Substitutions in a minibinder against a fumarylacetoacetase-like protein

The target was the fumarylacetoacetase-like C-terminal domain-containing protein from Opisthokonta.

Target sequence: MASFVRQGRKIVAIGRNYAAHAKELNNAVPKEPFFFLKPTSSYMPSGGKFEIPQGIIAHHEVELGVVIGKTGRDISQSDALSHIAGYIDMTARNLQDKVRKAGLPWSAAKGFDTFTPIGSFLPKSDVADPHDLKLTLKINGVTKQDGTTDDMIFRIPRLIEHVSSIMTLEEGDLLLTGTPEGVGPVLPGDKVECSLSTPGGKQLLGLVFEAIERQGGYKFKSDE

Starting binder sequence: GKEEKDRAFEKLFRKLQKTERGREFLREYFNEYGLDPYPEYYEKYADADLMKEKYKEWLEANQ

Co-folded model of the target and the binder:
Amino acid sequence: MASFVRQGRKIVAIGRNYAAHAKELNNAVPKEPFFFLKPTSSYMPSGGKFEIPQGIIAHHEVELGVVIGKTGRDISQSDALSHIAGYIDMTARNLQDKVRKAGLPWSAAKGFDTFTPIGSFLPKSDVADPHDLKLTLKINGVTKQDGTTDDMIFRIPRLIEHVSSIMTLEEGDLLLTGTPEGVGPVLPGDKVECSLSTPGGKQLLGLVFEAIERQGGYKFKSDE
Amino acid sequence: GKEEKDRAFEKLFRKLQKTERGREFLREYFNEYGLDPYPEYYEKYADADLMKEKYKEWLEANQ
Repeated sequence: MASFVRQGRKIVAIGRNYAAHAKELNNAVPKEPFFFLKPTSSYMPSGGKFEIPQGIIAHHEVELGVVIGKTGRDISQSDALSHIAGYIDMTARNLQDKVRKAGLPWSAAKGFDTFTPIGSFLPKSDVADPHDLKLTLKINGVTKQDGTTDDMIFRIPRLIEHVSSIMTLEEGDLLLTGTPEGVGPVLPGDKVECSLSTPGGKQLLGLVFEAIERQGGYKFKSDE
Repeated sequence: GKEEKDRAFEKLFRKLQKTERGREFLREYFNEYGLDPYPEYYEKYADADLMKEKYKEWLEANQ
């Protein structure tokens, strides 16, 4: 199972899959999932250093990850579970587009090394319902995100159906299911802790890392 | 315009992020105000004038 990090060919990240006030946002509900890709070279294991390039504004996004266990395309919602190996607690770090106005391409913005911190693997047999889990992210001991996977706009079977109708999902691929509210910046020196837990508070998975300023590499220059 | 306000906020953010003292302020500021994960709705949290005001107050309180 740990081998999915080296065997998978892509990370599929779903955007805008949590509504802060879903019951009050009837006008803004998207008709279908949208997603982007991240390279697998962006993975960073728990206990590692999240490297923030100079001038980059990085945001934290705690997410439930779904590890694909069987290659397929045109996967129906009813077949989706048979293609899942398990789940992972992770933070997808998305460079917010405000820096993008200077012409940095989407792939560069989403693909910086260390921008996909990943935790431990949980086999699907250990999870009765992946839509009944808590996602928590703390920075320096302060809770920044505390959401429930029950609030997903598009549930995992629909996500798998949609993505697999466009591209083959391959064994070892990772599907990031979106982040709850509370997204905010991560700064050099921050200590970040993510957890995936049951509604009763039992922690199932965890992920910890420290943010640092990257030495060398890409430097964003703002020209006002 | 919205673009000019966003640019001003980001410029101030980047300036403050460069130093440990600026980062300390940013952590406190974002504990209080947070960010909207959908940038098209960000206006109520991307206020450069508010951040300048709070930074000035923070400097006085942390001399």

All structures and binding outcomes here were computed rather than measured.

1. Next to the reference (the best design so far, here the starting one), the Arg7→Glu variant was predicted to bind about equally well. On the binder's first helix, the arginine had grazed target Glu224, whereas the glutamate lay against target Lys98. One oppositely charged neighbour perhaps stood in for another, and Arg7 stayed.

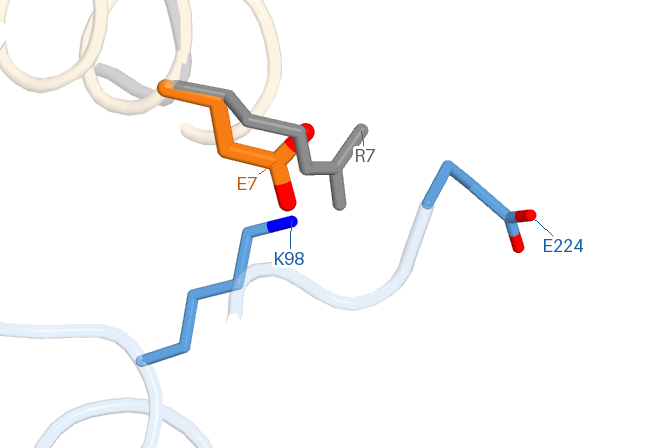
Arg7→Glu with target Lys98 and Glu224, showing the old side chain in gray, the new in orange and target residues in blue. Dashes in these pictures mark polar contacts in a single prediction; some don't hold up in repeat predictions, and the text doesn't count them.

2. With Lys18→Arg, predicted binding stayed about where it was. The lysine, late in the first helix, had no persistent partner. The arginine reached target Gln54 and the binder shifted, but this brought no clear advantage, and Lys18 was retained.

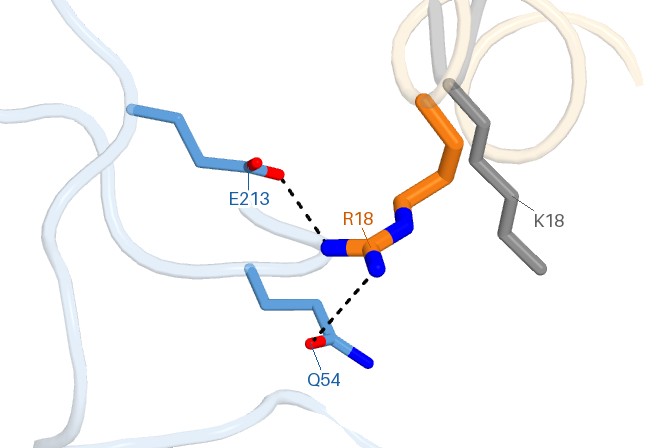
Lys18→Arg with target Gln54 and Glu213.

3. In terms of modelled binding, Tyr38→Glu made the binder inferior to the reference. This loop tyrosine had no consistent target contact, yet the variant could not be placed reliably on the target. The contacts did not explain the loss, and the substitution was dropped.

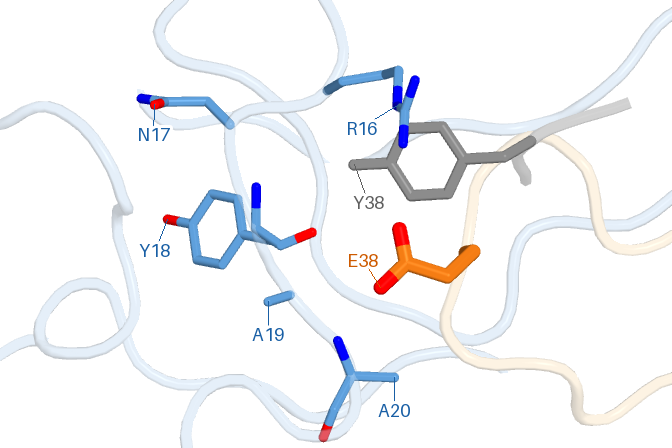
Tyr38→Glu, laid onto the earlier design's pose, near target Arg16, Asn17, Tyr18, Ala19 and Ala20.

4. Compared with the reference, the Pro39→Ser variant was predicted to bind better. Neither residue engaged the target steadily, but the binder settled differently. Its Asp36 gained a hydrogen bond to the backbone of target Gly182, its Glu10 another to target Gln96, and its Phe30 met target Leu187, while its Leu35 left target Gly184. Removing the rigid proline may have let the loop fit more closely. This variant became the reference.

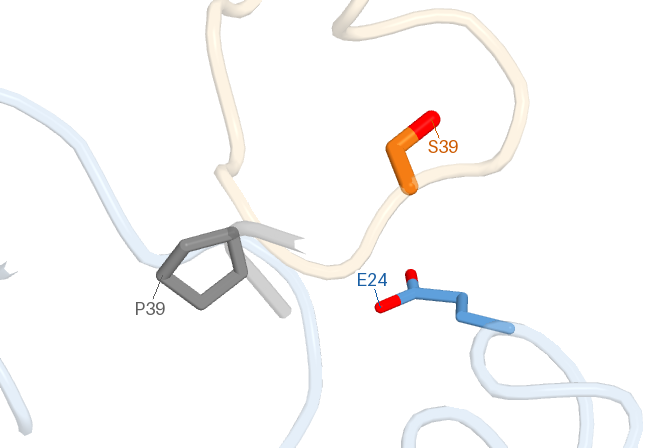
Pro39→Ser near target Glu24, with the old binder laid onto the new pose.

5. When it came to Asp36→Ile, computed binding got worse. The loop aspartate had hydrogen-bonded to the backbone of target Gly182 and Val183, which a hydrocarbon side chain cannot do, and the isoleucine found no lasting partner. The binder moved, also losing contacts with target Gln96, Leu187 and His59. Asp36 probably anchored the loop, and it was kept.

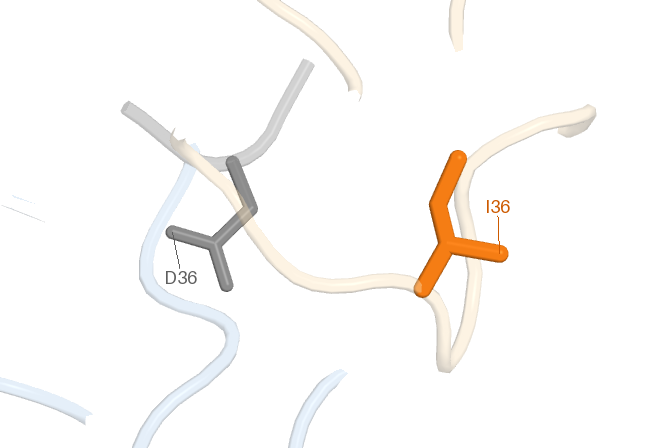
Asp36→Ile, with the old binder laid onto the new pose.

6. Phe13→Leu left the binder roughly on par with the reference in predicted binding. From the first helix, the ring had spanned target Ile57, Pro185 and Leu187. The leucine reached only Ile57, and binder Tyr42 lost its hydrogen bond to target Gln96. A smaller hydrophobic residue apparently sufficed, but it was not adopted.

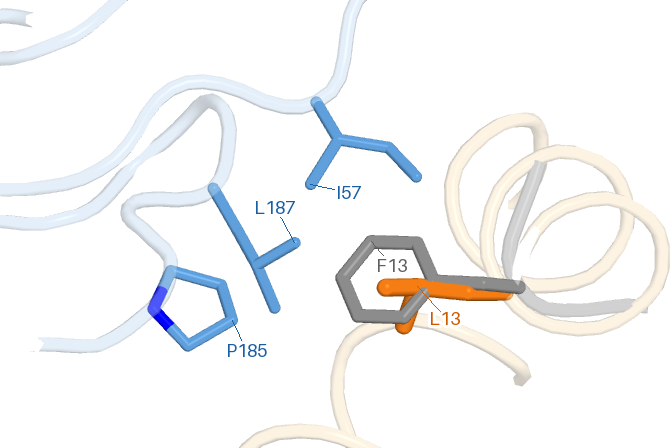
Phe13→Leu with target Ile57, Pro185 and Leu187.

7. Set beside the reference, the Arg14→Leu variant bound better in the prediction. This first-helix arginine had rested against target Gly55, Ile57 and Phe220, whereas the leucine covered Gly55, Ile56 and Ile57. A compact nonpolar side chain seemingly suited that hydrophobic loop, enough to offset losing the salt bridge from binder Asp6 to target Lys98 and the hydrogen bond from binder Glu10 to target Gln96. Leu14 joined Ser39 in the reference.

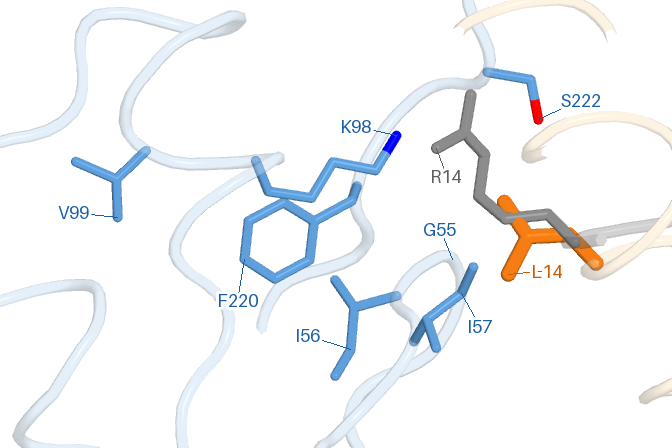
Arg14→Leu with target Gly55, Ile56, Ile57, Lys98 and Phe220.

8. With Leu26→Phe, predicted binding got far worse. Both side chains met target Leu187 from the second helix, but binder Arg23 lost its hydrogen bond to the backbone of target Pro188, and binder Glu10 came away from target Ile57. The bulkier ring may have kept its neighbours from seating properly, and Leu26 stayed.

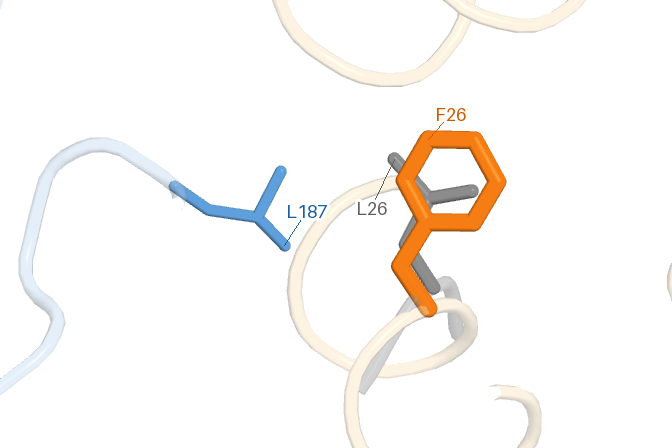
Leu26→Phe with target Leu187.

9. For computed binding, Leu14→Gln made the binder far inferior to the reference. The glutamine hydrogen-bonded to the backbone of target Gly55 but gave up Ile56 and Ile57, and binder Glu10 also lost touch with Ile57. A polar bond seemed a poor exchange for nonpolar packing, and the leucine was kept.

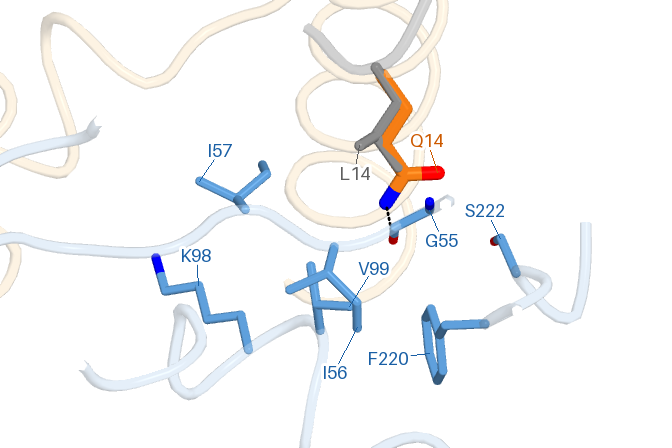
Leu14→Gln with target Gly55, Ile56 and Ile57.

10. Next to the reference, the Pro37→Ser variant was expected to bind worse. The loop proline had sat against target Val183, while the serine only brushed target Glu24 and Glu181. The binder shifted, bringing its Ser39 against Glu24 but losing contacts from its Phe30, Leu35 and Asp36 to target Leu187, Pro185 and Gly182, respectively. This proline likely held the loop in a useful shape, and it remained.

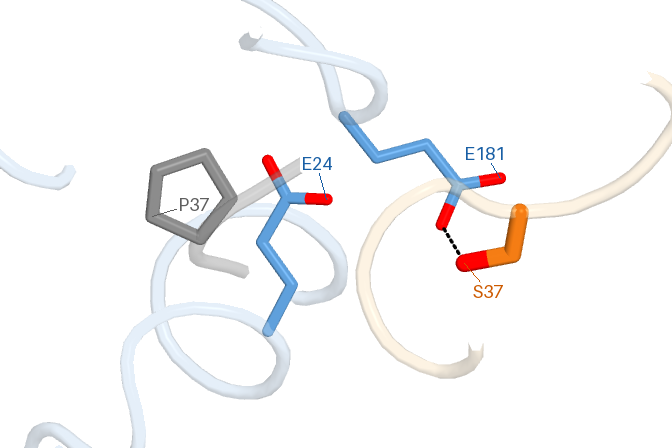
Pro37→Ser near target Glu24 and Glu181, with the old binder laid onto the new pose.

11. As for Glu40→Pro, modelled binding stayed about the same. The loop glutamate had no regular partner, and the proline leaned on target Glu24. That added contact apparently counted for little, and the reference was unchanged.

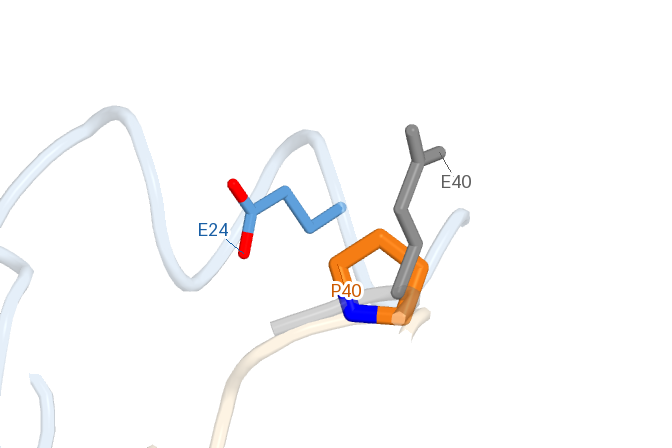
Glu40→Pro with target Glu24.

12. In predicted binding, Phe30→Ile made the binder superior to the reference. The second-helix phenylalanine had contacted target Pro185 and Leu187, and the isoleucine kept only Pro185, so the contacts alone did not explain the gain. The smaller, branched side chain may simply have fitted more comfortably. Ile30 was carried forward with Leu14 and Ser39.

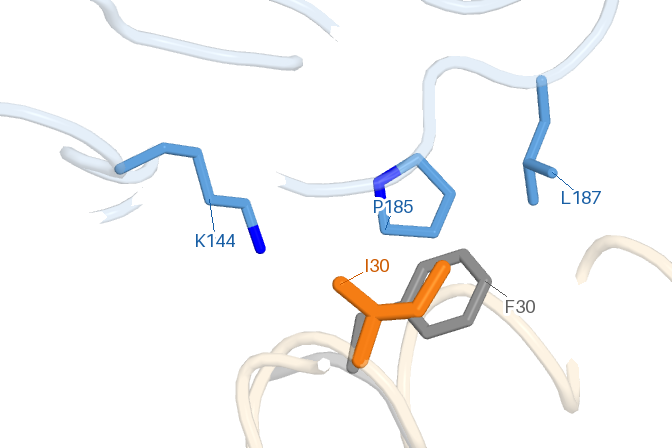
Phe30→Ile with target Lys144, Pro185 and Leu187.

13. Against the reference, the Arg27→Leu variant was predicted to bind far worse. From the second helix, the arginine had made a salt bridge with target Asp190 and a hydrogen bond to the backbone of target Pro188. A leucine side chain can supply neither, which probably explained why no dependable binding arrangement emerged. Arg27 was retained.

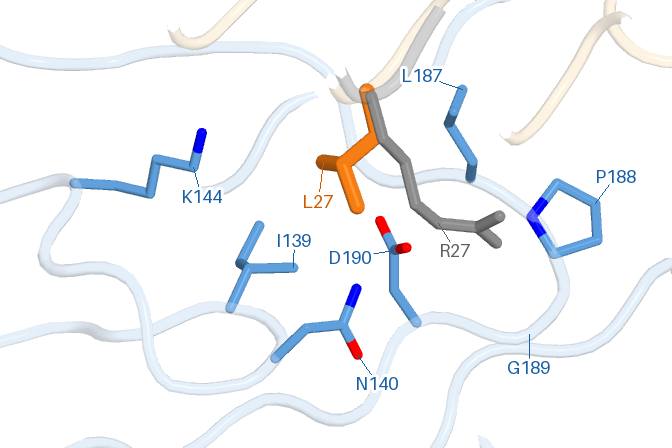
Arg27→Leu, laid onto the earlier design's pose, near target Leu187, Pro188 and Asp190.

14. When it came to Tyr38→Gln, computed binding held roughly steady. The loop tyrosine by now lay against target Arg16, His21 and Val183, and the glutamine only skimmed the first two. The ring thus seemed dispensable, and the earlier result with glutamate might have reflected its charge, though that reference had a different pose. Tyr38 stayed.

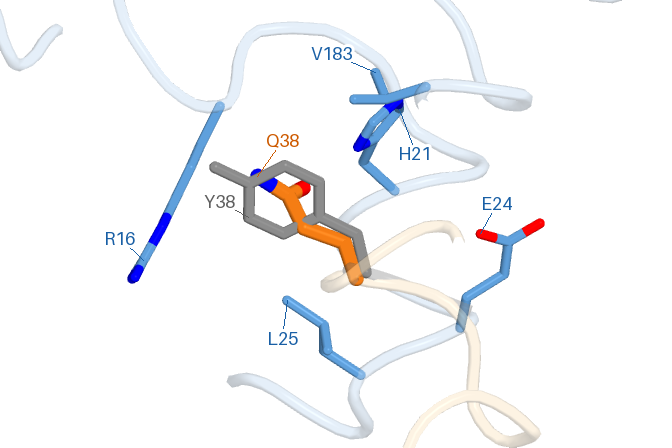
Tyr38→Gln with target Arg16, His21 and Val183.

15. Leu14→Trp left the binder inferior to the reference in predicted binding. The tryptophan kept contact with target Gly55 but lost Ile56 and Ile57. Hydrophobicity alone was apparently not enough, with the broad indole probably unable to settle where leucine did, and the substitution was set aside.

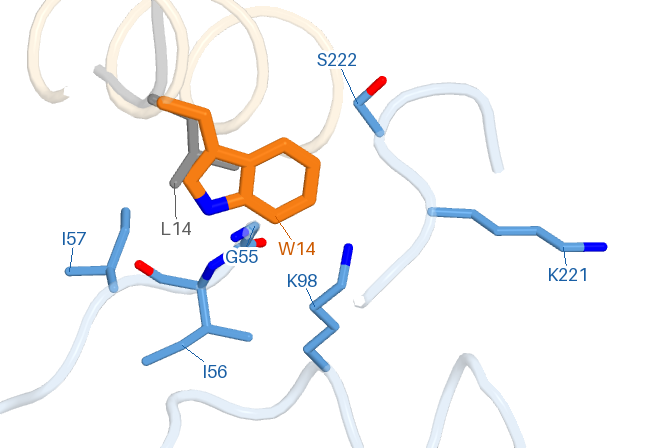
Leu14→Trp with target Gly55, Ile56 and Ile57.

The best design overall carried Arg14→Leu/Phe30→Ile/Pro39→Ser. It ranked far above the start in predicted binding, and its interface was modelled with confidence.

Final binder sequence: GKEEKDRAFEKLFLKLQKTERGREFLREYINEYGLDPYSEYYEKYADADLMKEKYKEWLEANQ

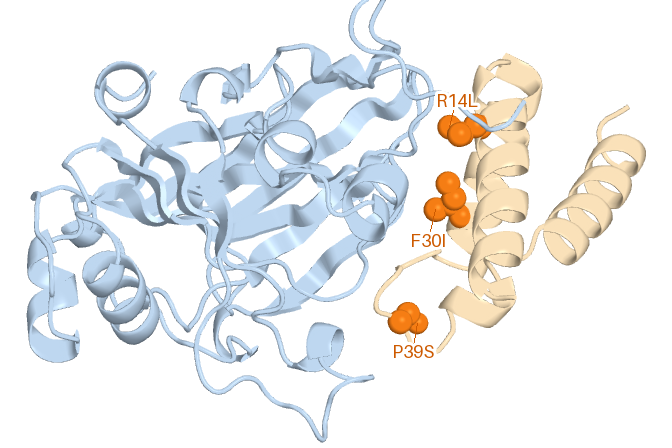
The final complex, with the target pale blue, the binder pale orange and the side chains of Arg14→Leu/Phe30→Ile/Pro39→Ser as orange spheres.

The predictions favored medium-sized aliphatic side chains where the binder's helices met the target's nonpolar loops: leucine at 14 against target Gly55 to Ile57, leucine at 26 against target Leu187, and isoleucine at 30 against target Pro185. Aromatic rings fared worse at all three, as did arginine and glutamine at 14, whereas position 13 accepted either phenylalanine or leucine.

Around that patch, they favored keeping polar anchors, with binder Arg27 paired to target Asp190 and binder Asp36 bonded to the backbone of target Gly182 and Val183. In the binder's loop, they preferred proline at 37 and serine at 39, and tolerated tyrosine or glutamine at 38. The changes to avoid, on these predictions, were hydrophobic replacement of either anchor, loss of Pro37 and, more tentatively, a negative charge at 38.